The target is a DUF3224 domain-containing protein from Pseudonocardiaceae.

Target sequence: MSTNTYTMTSWDEHVVAGTDTGPRYAHAHATFTYQGVIEGTASVDYLLYYDEATGHGGQRAPGYGRIEGSVAGRSGTFVIRHDVAYSDDGISDRFTVVPGSGTGELTGLSGSGTAASASETVPYTFDYHLPERRAESANTRTRTADTP

Starting minibinder: MSLEELAEELVEDFDPEELFEMLEEEDPEEVVEILFEKIRERYPSHSIQAFRMESRFRNLIERGNYEALKEAIKELEKFLEKVKR

This is the structural model for those sequences.
């Protein structure tokens, strides 16, 4: 894997409260594909607040996403907390693995990263830690001391 | 002229009244889909905003909110003016 990117594949946003043209609170469900150190698919749900009648730009979009796939070849699922800001120059995203959210081979995954782009294909950084599965086994003498 | 050709012309030389007429005279879901596909093809560096605006258009059409749709068209005009610079 030579390039870390994620690509938006859909966006479905609707007003939750407020007016269609004035201040409003919206929910967006988006989907992405990931390539690189993270491989797989994600669905992300954002909550957006618009403080004036604008259709785009200059907005904050905190959200949570669930990724199904792998990190560095280890398979499972995990949850990312996103803090996205939109501007005239595109997006910036600061994201963090939710502690304790990893499953399967991703149990114990931690990490964070950043991304910025105006395009639907967004390069990202991801600094992560995956515990050694054998490390817990190496600290355990035996689990069946009374067996032959 | 095909809907795709009309949409491409709107992306190059946007006219809010023409878009509103197309939404009334054609299948509005198809108009929106084709228009925003052309916008993303023409301005790939702004495709995230185009996805979001497409979703807003679809939502407003479903709700039948003409006033909000006209405002969304004005916002699209401003977007296209900015990205063409």
């Amino acid at each position: 894997m030579s390039t870390n990117t994620y690509t938006m594949t859909s966006w479905d946003e609707h007003v939750v409260a407020g007016t269609d043209t004035g201040p409003r609170y919206a929910h967006a469900h988006a989907t992405f594909t990931y390539q690189g150190v993270i491989e797989g698919t994600a669905s992300v749900d954002y909550l957006l607040y618009y403080d004036e009648a604008t259709g785009h730009g200059g907005q904050r979009a905190p959200g949570y996403g669930r990724i199904e796939g792998s990190v560095a070849g280890r398979s499972g699922t995990f949850v990312i907390r996103h803090d996205v800001a939109y501007s005239d120059d595109g997006i910036s995203d600061r994201f963090t693995v939710v502690p304790g959210s990893g499953t399967g081979e991703l149990t114990g995954l931690s990490g964070s990263g950043t991304a910025a782009s105006a395009s639907e294909t967004v390069p990202y950084t991801f600094d992560y830690h995956l515990p050694e599965r054998r490390a817990e086994s190496a600290n355990t003498r035996t689990r069946t001391a009374d067996t032959p | 002229m095909s809907l795709e050709e009309l949409a491409e012309e709107l992306v190059e030389d946007f006219d809010p009244e023409e878009l509103f007429e197309m939404l009334e005279e054609e299948d509005p879901e198809e108009v929106v889909e084709i228009l925003f596909e052309k916008i993303r093809e023409r301005y790939p560096s702004h495709s995230i905003q185009a996805f979001r605006m497409e979703s807003r258009f679809r939502n407003l059409i479903e709700r039948g909110n003409y006033e909000a749709l006209k405002e969304a068209i004005k916002e699209l005009e401003k977007f296209l003016e900015k990205v063409k610079r």

All structures and binding outcomes here are computed, and none has been tested by experiment.

## Variant 1: position 52

On this prediction, Arg52→Glu in the binder would make binding weaker. In the template (the best design so far), this helix 4 arginine lay against target Trp11 and Tyr86, hydrogen-bonded to Tyr50 and formed a salt bridge with Glu13. The variant could not be placed reliably, perhaps because glutamate turned that attraction into repulsion.

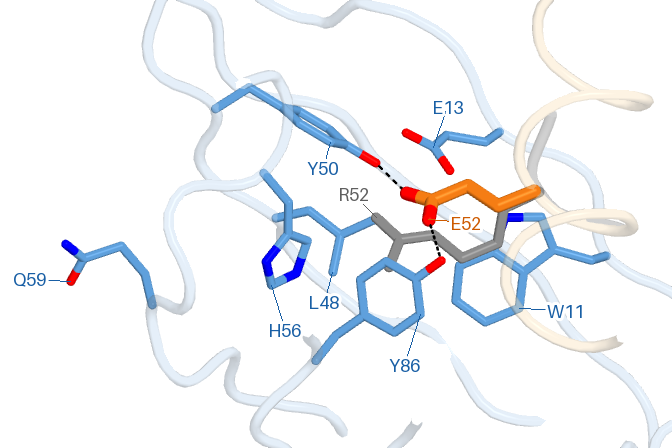
Arg52→Glu near target Trp11, Glu13, Tyr50 and Tyr86, with the old side chain gray, the new one orange and the target's residues blue. In every panel, a dashed line is a polar contact in that particular model; some don't hold up in repeat predictions, and the text doesn't count them.

## Variant 2: positions 48 and 55

Ile48→Thr + Ser55→Lys left the binder a much weaker one in the prediction. Ile48 had rested against target Met8, Ile91, Ser119 and Glu120, while Ser55 touched Trp11 and hydrogen-bonded to the Glu13 backbone. No dependable pose emerged. Threonine may have offered too little nonpolar surface, or lysine may have crowded a snug site.

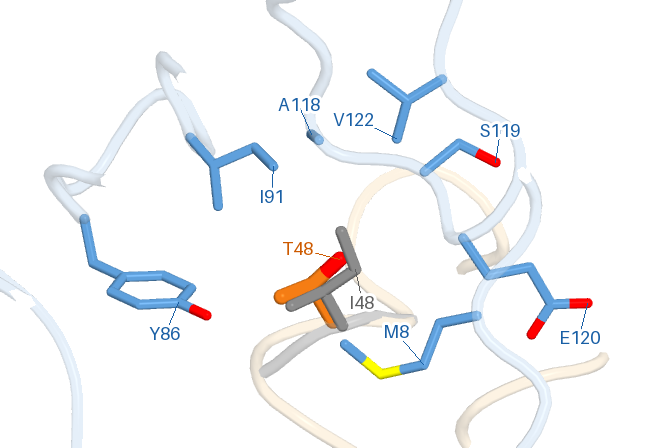
Ile48→Thr, laid onto the earlier design's pose, near target Met8, Ile91, Ser119 and Glu120.

## Variant 3: positions 51 and 63

The Phe51→Gly + Arg63→Val variant was predicted to bind far worse, and its placement was uncertain. The changes removed a ring covering target Met8 and Glu120 and a salt bridge to Asp20. Glycine also tends to destabilize helices, so several causes were possible.

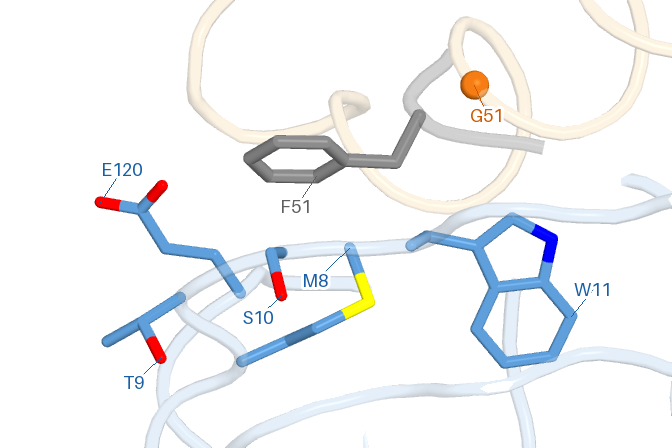
Phe51→Gly near target Met8, Thr9, Ser10, Trp11 and Glu120.

## Variant 4: position 45

Ser45→Val was expected to bind about as well as the template, which was retained. Both residues only grazed target Ala118 and Ser119 from the loop before helix 4, giving valine little to bury. Binder Glu75 also lost its packing against target Gly55.

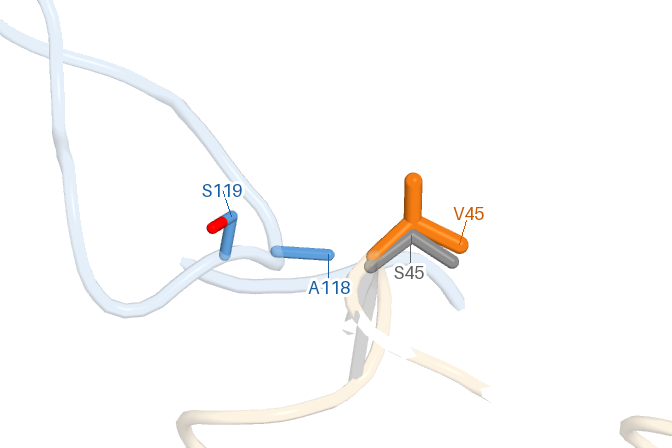
Ser45→Val beside target Ala118 and Ser119.

## Variant 5: positions 48, 52 and 71

As modelled, Ile48→Val + Arg52→Leu + Glu71→Arg would make binding much weaker. No reliable complex was obtained. Valine shortened the side chain facing target Met8 and Ile91, and leucine could not reproduce arginine's bonds to Glu13 and Tyr50. These seemed likelier causes than replacing Glu71, which had no stable target contact.

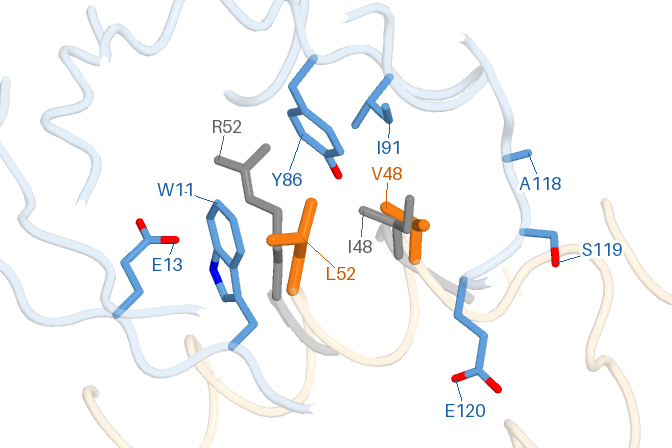
Ile48→Val + Arg52→Leu near target Trp11, Glu13, Tyr86, Ile91 and Glu120.

## Variant 6: positions 51 and 56

Phe51→Gly + Arg56→Asn gave a far weaker predicted binder, with no trustworthy pose. Arg56 had hydrogen-bonded to the backbone of target Asp20, though it sat near the like-charged Arg24. Both variants containing Gly51 fared badly, suggesting that the cover over target Met8 mattered, but neither isolated that change.

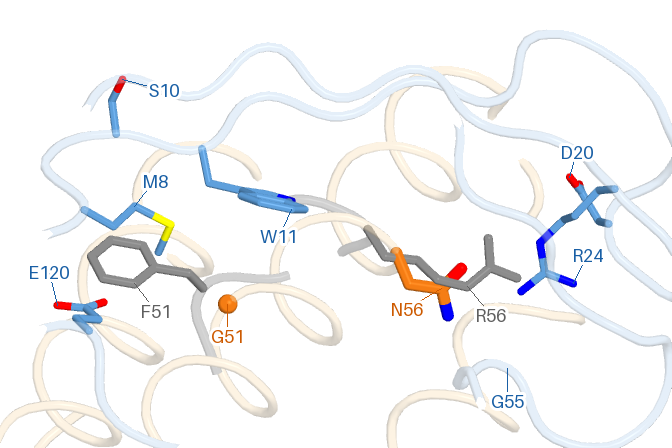
Phe51→Gly + Arg56→Asn near target Met8, Asp20, Arg24 and Glu120.

## Variant 7: position 71

The Glu71→Tyr variant bound about equally in the prediction and was not adopted. Tyrosine reached from helix 5 to target Thr21, where glutamate had made no lasting contact, but this added touch on a loop brought no evident benefit.

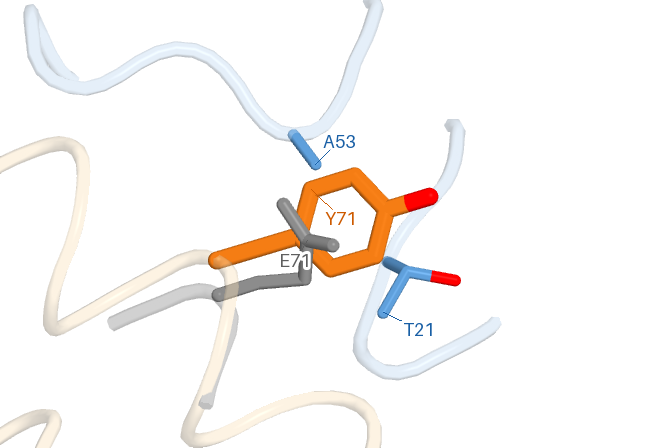
Glu71→Tyr near target Thr21 and Ala53.

## Variant 8: positions 6, 28 and 45

Leu6→Met + Pro28→Ala + Ser45→Ala was expected to match the template in binding and was not kept. Positions 6 and 28 had no steady target contact before or after. Ala45 gained a backbone-to-backbone hydrogen bond with target Ser119, while binder Glu75 lost its packing against Thr54 and Gly55.

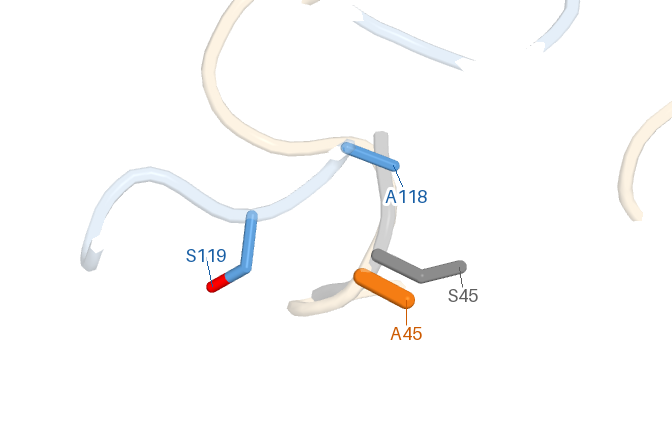
Ser45→Ala beside target Ala118 and Ser119.

## Variant 9: position 75

On this prediction, Glu75→Lys would make binding no different, so the template stood. Glutamate had lain against target Thr54 and Gly55 and hydrogen-bonded to the Gly55 backbone. Lysine instead formed a salt bridge with target Glu52, apparently an even trade.

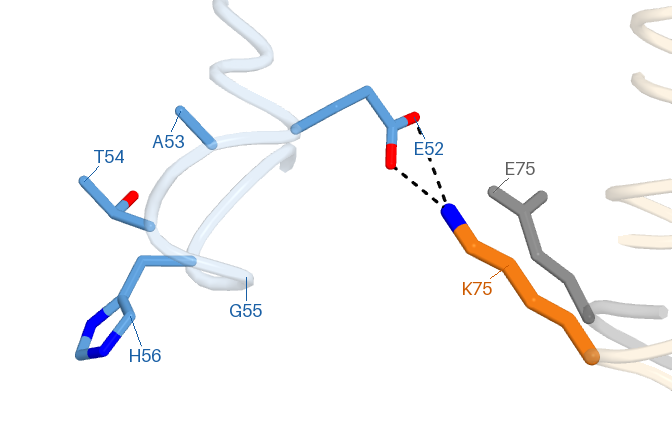
Glu75→Lys near target Glu52, Thr54 and Gly55.

## Variant 10: positions 48, 51 and 59

Ile48→Tyr + Phe51→Met + Asn59→Tyr made a stronger predicted binder, which became the template. Tyr48 kept contact with target Met8, Ile91 and Glu120, though not Ser119. Flexible Met51 retained Met8 and Glu120 and added Thr9 and Ser10. Where Asn59 had touched only His14, tyrosine also covered Val15 and hydrogen-bonded to Asp20.

Broader coverage of the target's strands plausibly helped, although no single change could be credited. Binder Glu75 lost its packing against target Gly55.

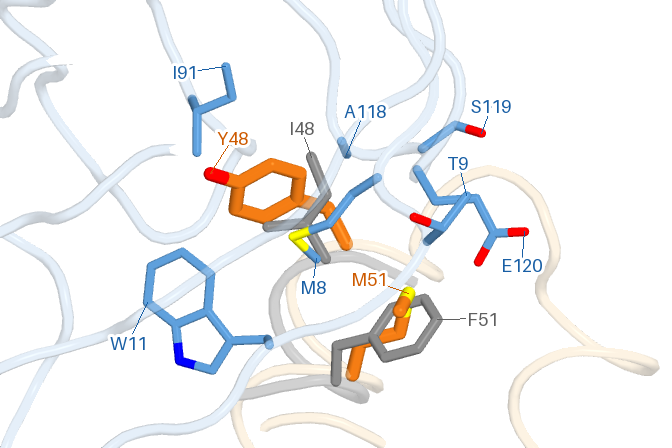
Ile48→Tyr + Phe51→Met near target Met8, Thr9, Trp11, Ile91 and Glu120.

## Variant 11: position 45

The Ser45→Glu variant was predicted to bind about equally and was set aside. Serine's glancing contacts gave way to a hydrogen bond with target Ser119, but this joined the two backbones and made no use of the new charge.

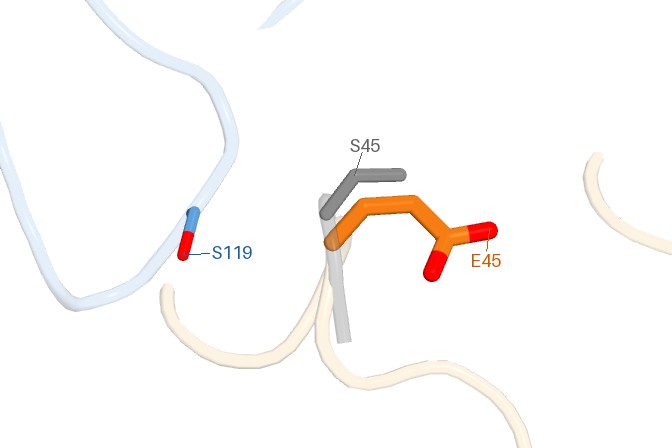
Ser45→Glu beside target Ser119.

## Variant 12: positions 48, 59 and 60

Tyr48→Glu + Tyr59→Phe + Leu60→Asp was expected to bind far less tightly than the template. The pose was unresolved, and each change offered a possible reason. Glu48 brought charge to the nonpolar target residues Met8 and Ile91, close to acidic Glu120. Phe59 lacked the hydroxyl for bonding to Asp20, and Asp60 put an acid where leucine had touched that same aspartate.

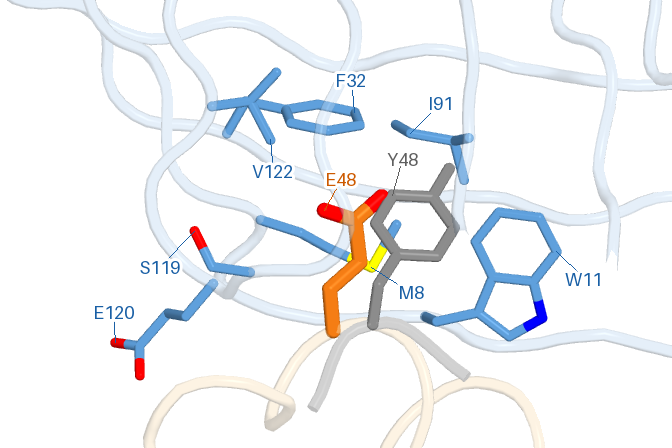
Tyr48→Glu near target Met8, Trp11, Ile91, Glu120 and Val122.

## Variant 13: positions 46, 48 and 60

As computed, His46→Tyr + Tyr48→Gln + Leu60→Arg would make binding weaker. Position 46 went from brushing target Ala118 to brushing Asp88. Gln48 kept Met8 and Glu120 and hydrogen-bonded to the Ser119 backbone, but lost Ile91. Arg60 gave up leucine's contact with Asp20 and approached the positive Arg24.

Binder Arg56 moved away from target Asp20 and Arg24 to pair with Glu13, and binder Arg52 lost its bond to Tyr50. The new polar contacts apparently did not make up for these losses.

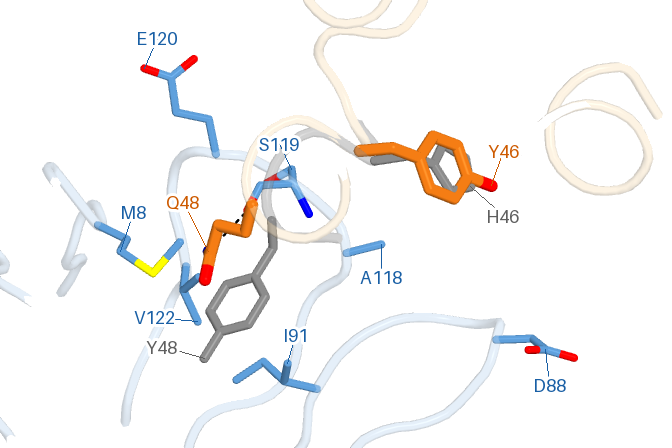
Tyr48→Gln + His46→Tyr near target Met8, Asp88, Ile91, Ser119 and Glu120.

## Variant 14: position 46

His46→Ala left the binder stronger in the prediction and was carried forward. Both loop residues only skimmed target Ala118, but binder Tyr48 now also reached Val122. The benefit may have been indirect, with the smaller residue letting its neighbor settle further onto the nonpolar patch.

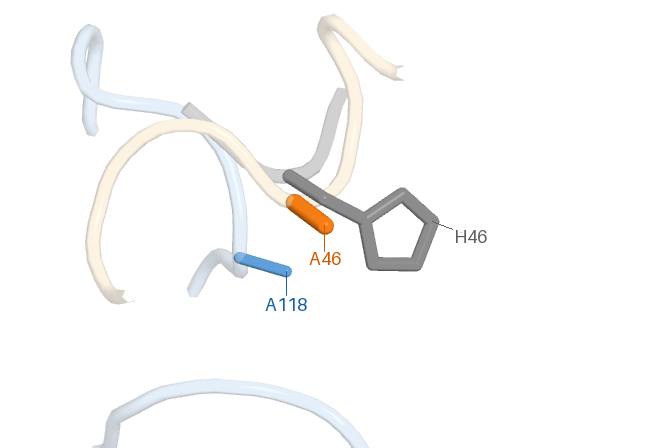
His46→Ala beside target Ala118.

## Variant 15: position 45

On the Ala46 template, the Ser45→Glu variant was predicted to bind about equally and was not retained. This time serine held the backbone bond to target Ser119, and glutamate only grazed Ala118 and Ser119. That bond thus came and went with little apparent consequence.

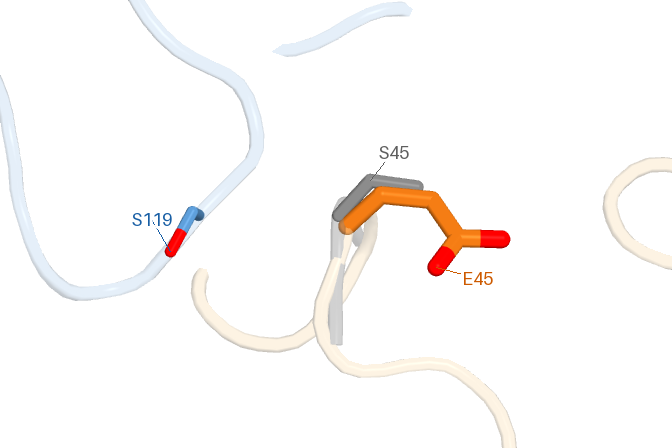
Ser45→Glu beside target Ser119.

## Variant 16: position 59

Tyr59→Met was expected to bind much less tightly than the template. Methionine kept target Val15 but lost both His14 and the hydrogen bond to Asp20. Binder Asn65 gained packing against Asp20, evidently too little to compensate. This isolated change suggested that tyrosine's value lay in combining a broad ring with a polar tip.

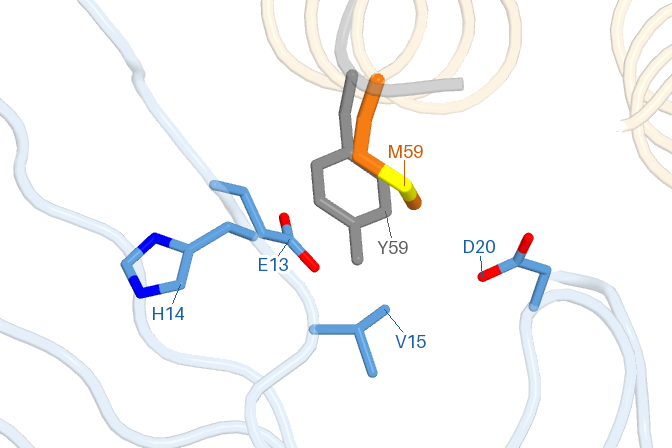
Tyr59→Met near target Glu13, His14, Val15 and Asp20.

## Variant 17: position 71

On this prediction, Glu71→Ile would make binding stronger, and it entered the template. Glutamate by now touched target Thr21, and isoleucine did the same. Removing a charge near target Asp20 might have helped, but tyrosine had brought no gain on an earlier template, and the contacts did not explain the result.

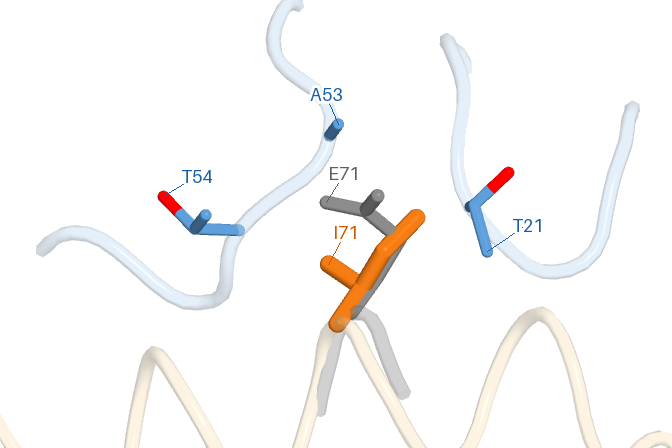
Glu71→Ile near target Thr21, Ala53 and Thr54.

## Variant 18: positions 33 and 49

Glu33→Lys + Gln49→Asn yielded a stronger predicted binder, and both changes were kept. Position 33 had no steady target contact in either form. Gln49 had barely reached target Ala118, whereas the shorter asparagine hydrogen-bonded to the backbone of Ser87. Binder Arg58 also gained a bond to the target Trp11 backbone. These bonds could account for the gain, though an effect of Lys33 was not excluded.

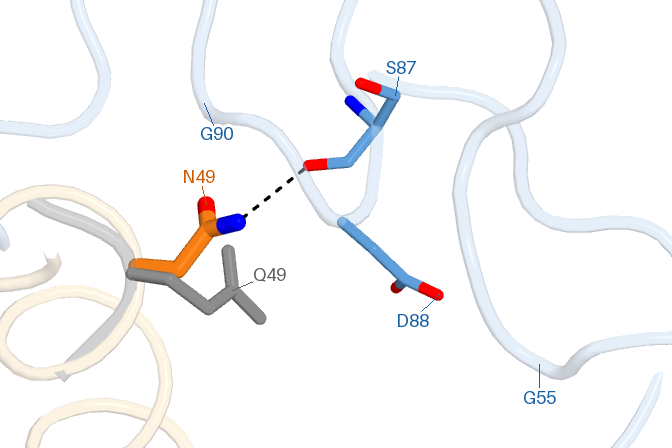
Gln49→Asn near target Ser87, Asp88 and Gly90.

## Variant 19: position 71

The Ile71→Ser variant was modelled to bind about equally, so isoleucine stayed. Serine made only slight contact with target Thr21, while binder Arg52 gained a hydrogen bond to the backbone of target His56. The tolerance for serine argued against a strict need for nonpolar bulk here.

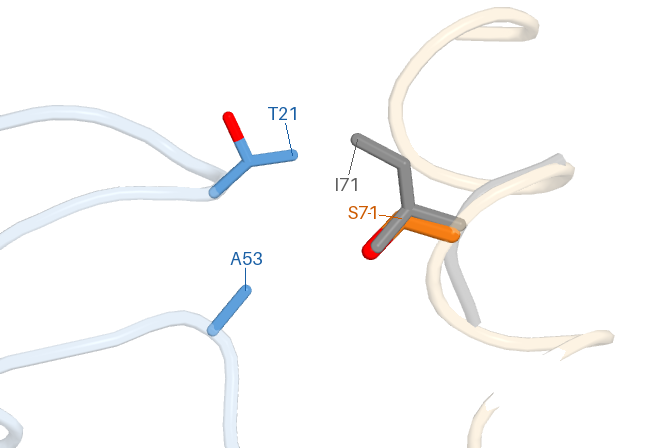
Ile71→Ser near target Thr21 and Ala53.

## The resulting design

The best design was variant 18, carrying Glu33→Lys + His46→Ala + Ile48→Tyr + Gln49→Asn + Phe51→Met + Asn59→Tyr + Glu71→Ile. It was predicted to bind far better than the start, with a confidently modelled interface.

Final sequence: MSLEELAEELVEDFDPEELFEMLEEEDPEEVVKILFEKIRERYPSASYNAMRMESRFRYLIERGNYEALKIAIKELEKFLEKVKR

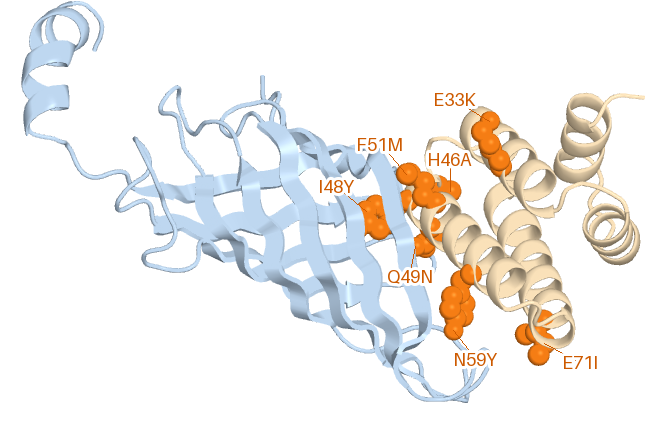
The whole final complex, with the target pale blue, the binder pale orange and the side chains that differ from the start as orange spheres.

## What the predictions favor

Binder helix 4 carried most of the interface. At one end, the predictions favored large, uncharged side chains: Tyr48 over target Met8, Trp11, Ile91 and Val122, and Met51 over Met8, Thr9 and Glu120. In the middle, they favored keeping Arg52 against target Trp11, Tyr50 and Tyr86. At the other end, Tyr59 spanned target His14, Val15 and Asp20, with binder Arg56, Leu60, Arg63 and Asn65 also gathered around that aspartate.

Binder Ser47, Asn49, Ser55 and Arg58 supplied hydrogen bonds to the target's backbone, and Lys82 paired with target Asp88. Alanine was preferred to histidine at binder position 46. Positions 45 and 75 tolerated the substitutions tried, and position 71 showed no simple chemical rule.

The clearest changes to avoid, each tested alone, were glutamate at binder position 52 and methionine at 59. Evidence from combined changes also argued, less firmly, against smaller aliphatic or polar replacements at 48, glycine at 51, lysine at 55 and either charge at 60.